The target is phage baseplate assembly protein W from an unclassified Paenibacillus, possibly just one domain of it. The site spans a helical surface and a neighboring strand, and the binder is a nanobody, numbered sequentially rather than by an antibody scheme. Every structure and binding verdict here comes from computation, not measurement.

Target sequence: MFTALKLDDTGDITLLTGQLQMVSGTEAIVQRCRIILGTHKGEWFLNPELGIDHSKFFGKHVSKEEMHDEIVSGLMQESHIQTVDSVDFVIDRVNRLVTVSFTATGIDGEAITAEGVGIGG

Starting binder, the first running best: QVQLVETGGGLVQAGGSLRLSCAASGSTSSIRFMGWFRQAPGKEREFVATISWRSSYTYYADSVKGRFTISRDNGKNMVYLQMHSLKPEDTAIYYCAATDTYTPTSADYMKYWGQGTQVTVSS

Computed backbone of the complex, before any changes:
């Protein structure tokens, strides 16, 4: 089981009773997926392929199928995901925000469920 | 339904190149991912490469990265696998596959399969 620093919904480190909080197992996988989906492709000069193209969700003539493919491309960047089983999203064009829910299966057979995964904002 | 037909297999010397083609027909609008799997004698079918049908995202097995390139021509309902620097361990039956699921890299999630084409790489 691997661990990472726990982040809140805004991406900030969380503390409980003044101590750093850690995540492990499937929670760590979900946190990494939140980071990937929330990262604009090209944003990181040391890894310009990390992330997804956020503009795909707000452009004209981009099909819902292409938007799904963009999300899948992000999820498949996470090495601990073996399969993506479902993807749903809601677009708020006024606030330029997309909220994603997905289910997946990890490489060790873990069931992974995430809701409220933000893109944009 | 979706029917897949492979062409382009054959015998090639190590270090050589081959290009596989797969033609899709039928209800192709349902395809999300299409690509290639292979099965060597005595082994299970393994992932090689897939490409998204509506966008240009590609996925490769580690064993073929840098040597194989997948591409598509949706105007012709075709997917191609360009293979370079072939090795004897690439010898297998190569199967075209397609899926309407969200998983591009697992044989268990492929819904449509071609009949396969033999690729033999001699040392």
């Amino acid at each position: 089981m691997f661990t990472a620093l726990k982040l809140d919904d805004t991406g900030d480190i969380t503390l409980l009773t003044g101590q750093l909080q850690m995540v492990s197992g499937t929670e760590a996988i979900v946190q990494r997926c939140r980071i990937i989906l929330g990262t604009h492709k090209g944003e990181w000069f040391l890894n310009p392929e990390l992330g997804i193209d956020h503009s795909k969700f707000f452009g004209k003539h981009v099909s819902k199928e292409e938007m799904h493919d963009e999300i899948v491309s992000g999820l498949m960047q996470e090495s601990h995901i073996q399969t993506v089983d479902s993807v749903d999203f809601v677009i708020d064009r006024v606030n330029r925000l997309v909220t994603v829910s997905f289910t997946a299966t990890g490489i060790d057979g873990e069931a992974i469920t995430a809701e409220g995964v933000g893109i944009g904002g | 339904q979706v029917q897949l037909v492979e062409t382009g297999g054959g015998l090639v010397q190590a270090g050589g190149s081959l290009r596989l083609s797969c033609a899709a027909s039928g209800s192709t609008s349902s395809i999300r991912f299409m690509g290639w799997f292979r099965q060597a004698p005595g082994k299970e079918r393994e992932f090689v490469a897939t490409i998204s049908w509506r966008s240009s995202y590609t996925y490769y097995a580690d064993s073929v990265k840098g040597r194989f390139t997948i591409s598509r021509d949706n105007g012709k309902n075709m997917v191609y696998l360009q293979m370079h620097s072939l090795k004897p361990e690439d010898t297998a039956i190569y199967y075209c596959a397609a899926t309407d699921t969200y998983t591009p890299t697992s044989a268990d999630y492929m819904k449509y399969w071609g009949q396969g084409t033999q690729v033999t790489v001699s040392s």

## Mutant 1

If you tried asparagine in place of Arg32, phenylalanine in place of Tyr102 and leucine in place of Tyr109 in the binder, what outcome would you anticipate? A steep predicted decline, with no reliable binding arrangement. Tyr102 lay against the target's His68, Val72 and strand, while Tyr109 hydrogen-bonded to target Asp85. Leucine cannot make that bond, but no single mutation can be blamed.

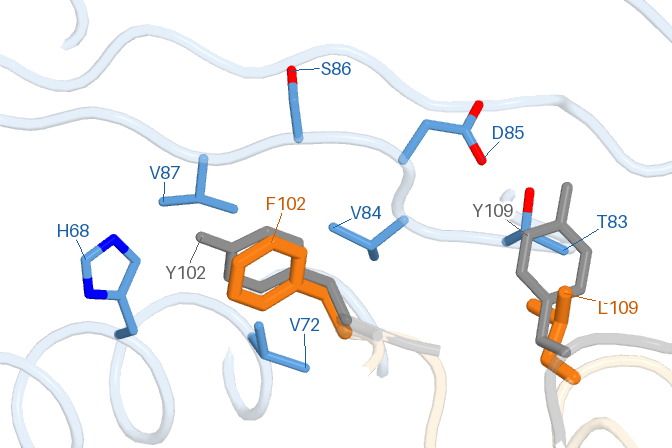
Phenylalanine in place of Tyr102 and leucine in place of Tyr109 near target His68, Val72 and Asp85, with old side chains gray, new ones orange and target residues blue. These views use one predicted model apiece and draw its polar contacts as dashes; some don't hold up in repeat predictions, and the text doesn't count them.

## Mutant 2

Is binding gained or reduced with serine in place of Thr103, in CDR3? Reduced, by prediction. Serine keeps threonine's contact with target Thr83 and its hydrogen bond to the Val84 backbone. Binder Tyr102 loses target Val87 while other contacts form, so the cause is unclear.

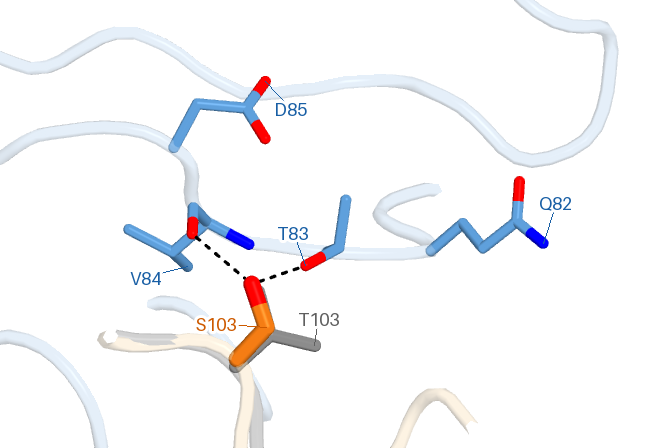
Serine in place of Thr103, beside target Thr83 and Val84.

## Mutant 3

Would tryptophan in place of Tyr102 and leucine in place of Pro104 be a step backward? Yes, predicted binding worsens sharply, and no dependable complex emerges. Pro104 rested against target Met76. Removing its rigid ring while enlarging a nearby residue may reshape CDR3.

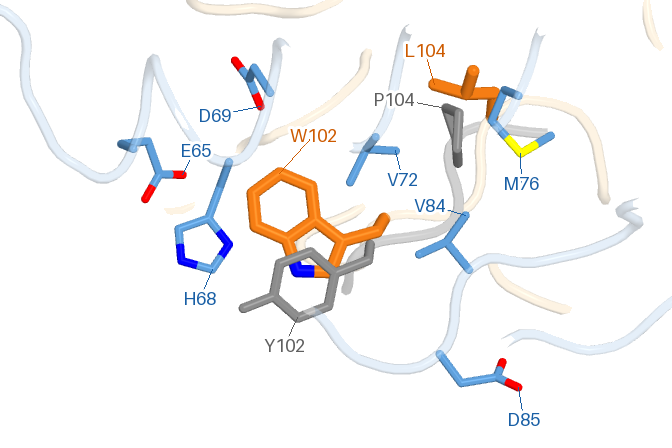
Tryptophan in place of Tyr102 and leucine in place of Pro104, near target His68, Val72 and Met76.

## Mutant 4

Does tyrosine in place of Arg54, in CDR2, cost us anything? No, it gains predicted binding and becomes the running best. Arginine only grazed the target's Glu65, Glu66 and Asp69. Tyrosine settles against both glutamates, and its backbone hydrogen-bonds to Asp69. Close fit seems more useful here than a loosely placed positive charge.

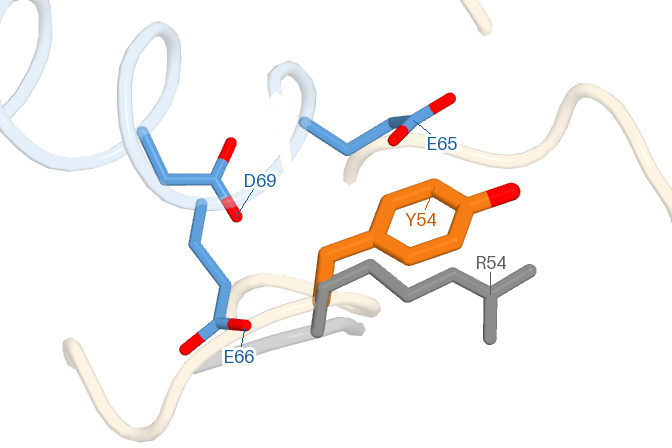
Tyrosine in place of Arg54, with target Glu65, Glu66 and Asp69.

## Mutant 5

Can you tell me whether binding gets worse or better with lysine in place of Arg32, histidine in place of Ser52 and glutamine in place of Tyr59? Much worse, the prediction says, with no trustworthy placement. In the running best, Arg32 forms a salt bridge with target Asp69, Ser52 sits against that aspartate, and Tyr59 touches target Met76. Histidine may crowd the site, though any of the mutations could be responsible.

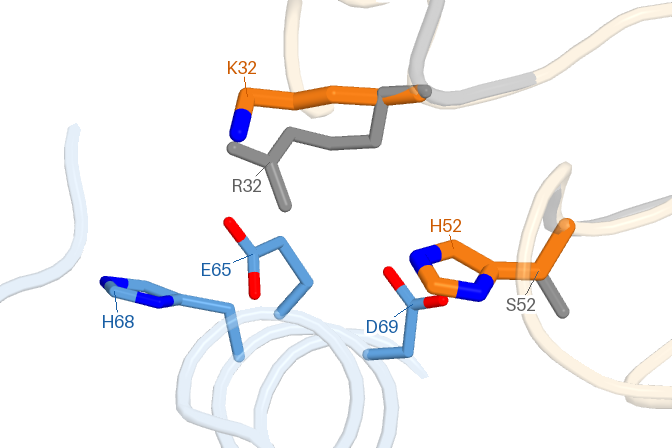
Lysine in place of Arg32 and histidine in place of Ser52, laid onto the earlier pose near target Glu65, His68 and Asp69.

## Mutant 6

What would you anticipate from isoleucine in place of Phe33, arginine in place of Thr103 and alanine in place of Tyr109? A large predicted decline, with the binder's position unresolved. Phe33 contacted target Val72, and the other two met target Thr83. Arginine may be too long beside the strand, and alanine too short to reach it.

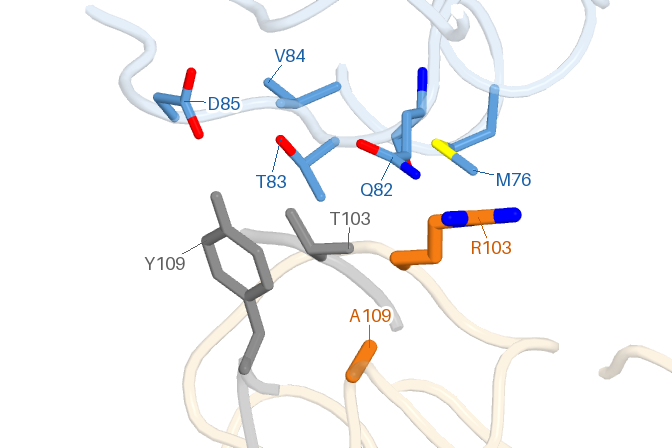
Arginine in place of Thr103 and alanine in place of Tyr109, near target Thr83, Val84 and Asp85.

## Mutant 7

Is binding gained or reduced with asparagine in place of both Thr105 and Ser106? Gained, in the model, and this pair joins Tyr54 in the running best. Thr105 leaned on target Met76, whereas Asn105 only brushes Met76 and Gln82. Position 106, previously without a steady partner, now skims target Thr83. Such faint contacts do not explain the gain.

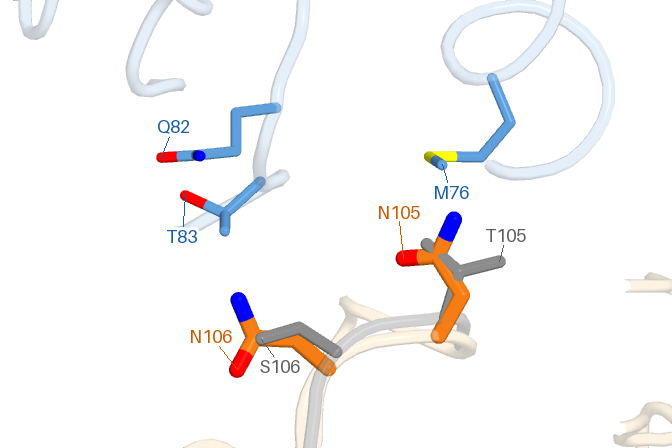
Asparagine in place of Thr105 and Ser106, near target Met76, Gln82 and Thr83.

## Mutant 8

Would leucine in place of Arg32, histidine in place of Tyr57 and phenylalanine in place of Thr103 be a step backward? Yes, a long one by prediction, leaving no credible complex. Leucine cannot keep the salt bridge to target Asp69, histidine may fall short of Tyr57's hydrogen bond to target Glu70, and phenylalanine adds bulk beside the strand.

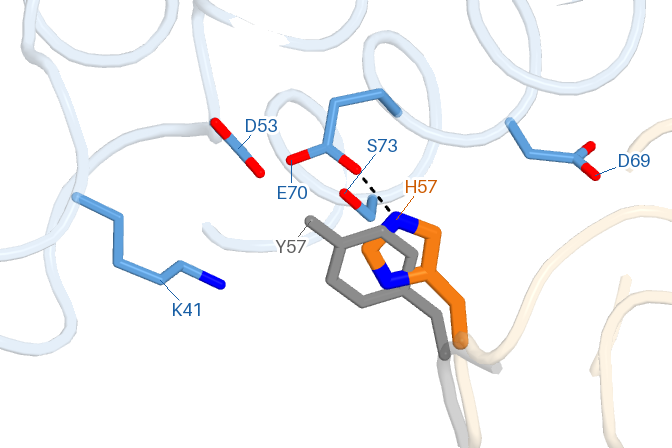
Histidine in place of Tyr57, near target Asp69, Glu70 and Ser73.

## Mutant 9

Does it cost us anything to put tyrosine in place of Phe33, tryptophan in place of Tyr102 and serine in place of Thr103? No, predicted binding improves, and all three enter the running best. Position 33, in CDR1, trades contact with target Val72 for a hydrogen bond to Asp69, which the added hydroxyl suits. Trp102 leaves the strand to lie against target Glu65 and His68. Ser103 keeps the bond to the target's Val84 backbone and touches Asp85.

Serine alone hurt earlier, and tryptophan appeared in a much weaker mutant, so context seems to matter. The credit belongs to the combination.

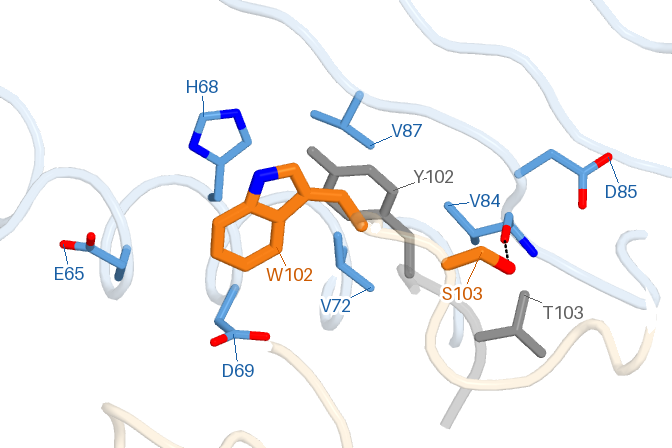
Tryptophan in place of Tyr102 and serine in place of Thr103, with target Glu65, His68, Val84 and Asp85.

## Mutant 10

Does binding get worse or better with glycine in place of Tyr57 and aspartate in place of Ser103? Far worse, as computed, with no convincing fit. Tyr57 now lies along the target helix and hydrogen-bonds to target Lys56 and Glu70, which glycine cannot do. Aspartate may also be repelled by target Asp85.

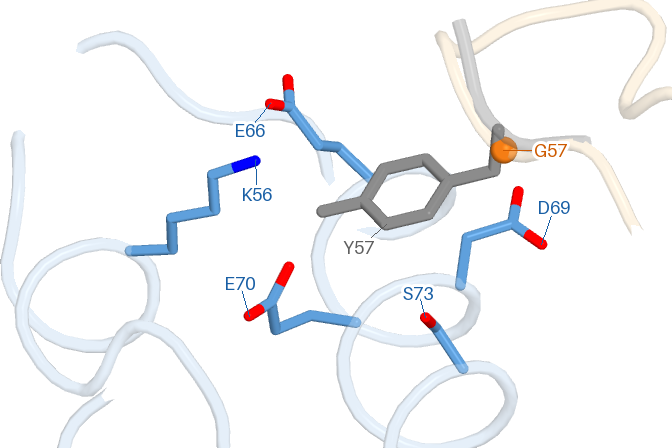
Glycine in place of Tyr57, laid onto the earlier pose near target Lys56, Asp69 and Glu70.

## Mutant 11

If you tried leucine in place of Tyr57, arginine in place of Tyr59 and serine in place of Asn106, what would you anticipate? A severe predicted decline, without a settled binding position. In the running best, Tyr59 hydrogen-bonds to target Asp69 and covers Val72, Ser73 and Met76, while Asn106 bonds to target Thr83 and Asp85. The mutations probably disturb the hold on helix and strand together.

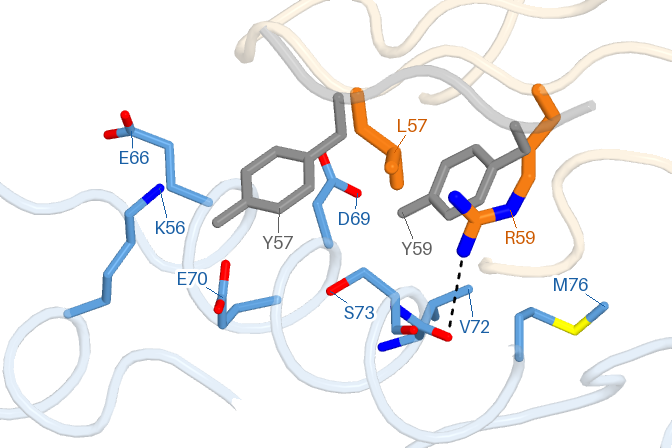
Leucine in place of Tyr57 and arginine in place of Tyr59, near target Asp69, Glu70, Val72 and Met76.

## Mutant 12

Is binding gained or reduced with asparagine in place of Tyr57 and leucine in place of Pro104? Greatly reduced, by prediction. Asn57 makes only glancing contact with the helix, and position 104 shifts from target Val72 to Met76. Binder Asn105 loses Met76 and its bond to the target's Val84 backbone, suggesting that proline helps position CDR3.

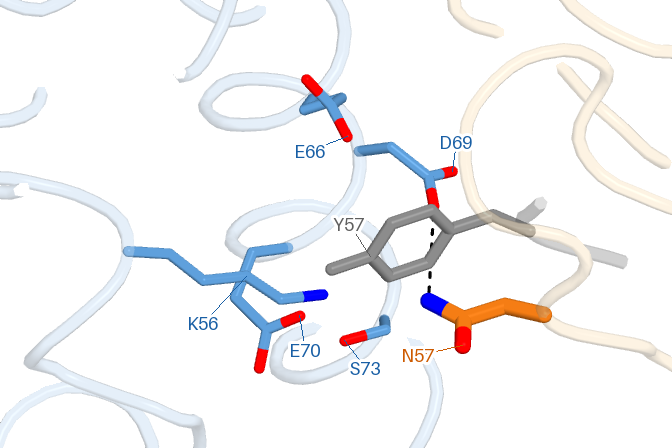
Asparagine in place of Tyr57, near target Asp69, Glu70 and Ser73.

## Mutant 13

Would tryptophan in place of Tyr57 be a step backward? Yes, modelled binding worsens. The larger ring still meets target Asp69 and Ser73, but gives up Glu66 and the hydrogen bonds to Lys56 and Glu70. It may simply fit this polar patch less well.

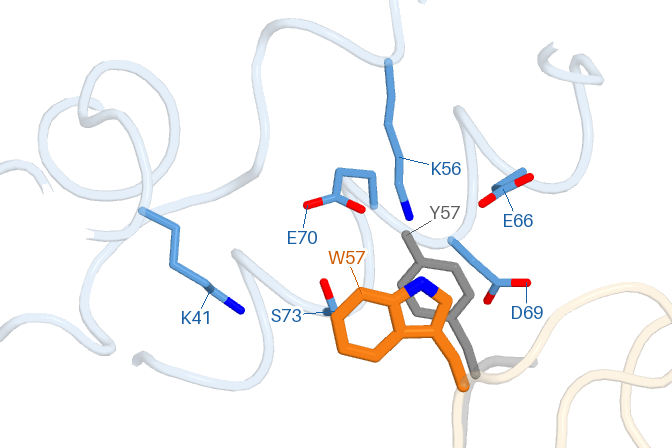
Tryptophan in place of Tyr57, among target Lys56, Asp69, Glu70 and Ser73.

## Mutant 14

Do asparagine in place of Tyr57 and lysine in place of Tyr109 cost us anything? No, predicted binding roughly holds, and the running best stays unchanged. Asn57 gives up tyrosine's bonds but makes its own to target Asp69. Lys109 keeps the contact with target Asp85, where its positive charge may compensate. Tyr57 is therefore replaceable in some settings, which casts more suspicion on Leu104 in mutant 12.

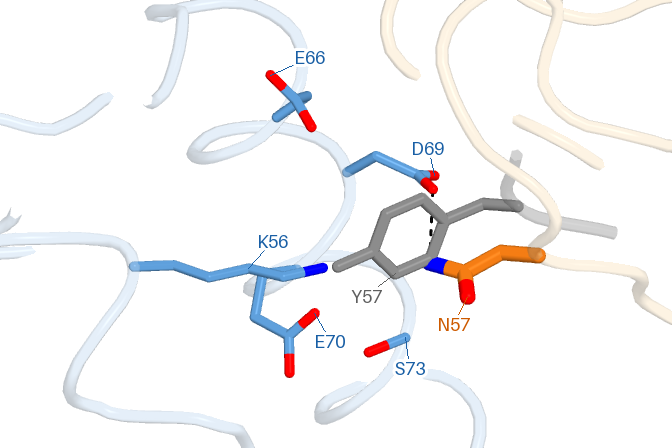
Asparagine in place of Tyr57, with target Lys56, Asp69 and Glu70.

## Mutant 15

Can you tell me whether binding gets worse or better with phenylalanine in place of both Tyr33 and Tyr59, and isoleucine in place of Tyr109? Much worse, according to the prediction. Phe59 still covers target Val72, Ser73 and Met76, but neither phenylalanine keeps tyrosine's hydrogen bonding to Asp69. Ile109 loses steady contact with the target. The missing hydroxyls probably matter, though their effect is not isolated.

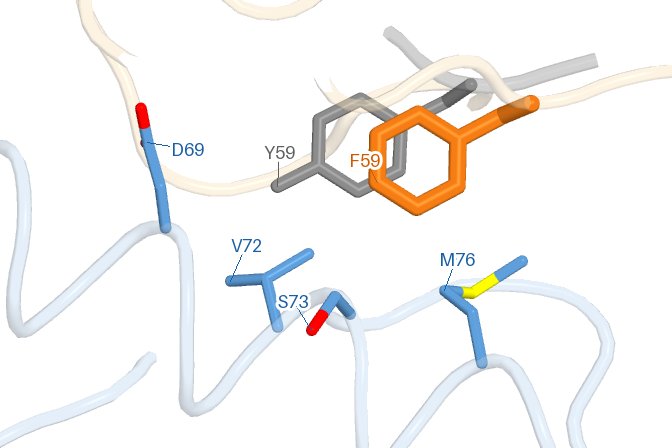
Phenylalanine in place of Tyr59, with target Asp69, Val72, Ser73 and Met76.

## What the predictions favor

The best design overall is mutant 9, predicted to bind far better than the start, with a confidently modelled interface. Its accumulated mutations give it Tyr33, Tyr54, Trp102, Ser103, Asn105 and Asn106.

Final sequence: QVQLVETGGGLVQAGGSLRLSCAASGSTSSIRYMGWFRQAPGKEREFVATISWYSSYTYYADSVKGRFTISRDNGKNMVYLQMHSLKPEDTAIYYCAATDTWSPNNADYMKYWGQGTQVTVSS

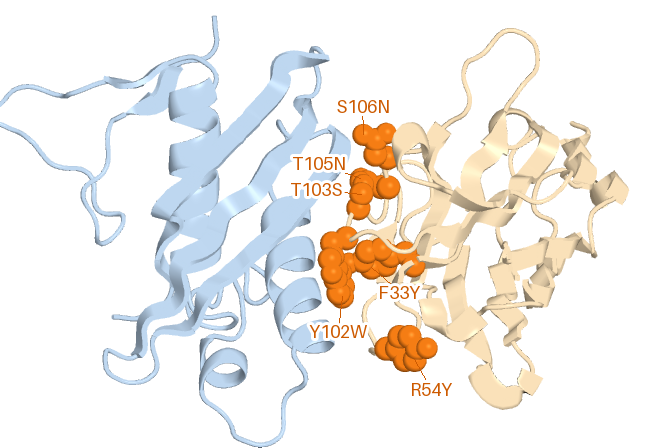
The final complex, with the target pale blue, the binder pale orange and side chains that differ from the start as orange spheres.

On the helix, the predictions favor hydrogen-bond donors around target Asp69, supplied by binder Tyr33, Ser52, Ser55 and Tyr59. Tyr59 and Pro104 cover the hydrophobic patch at target Val72 and Met76, and Trp102 lies against target Glu65 and His68. Position 57 does better with tyrosine than tryptophan, and tolerates asparagine alongside Lys109. Tyr54 helped when introduced, although its contacts fade in the final model.

Along the target strand from Gln82 to Asp85, the predictions favor compact polar residues that hydrogen-bond to backbone and side chains: binder Ser103, Asn105 and Asn106, with tyrosine or possibly lysine at 109 beside Asp85.

They disfavor removing the hydroxyls around Asp69, replacing binder Arg32 or Pro104, putting bulk or charge at 103, and using aliphatic residues at 109. These warnings all come from combined mutations, so each is tentative.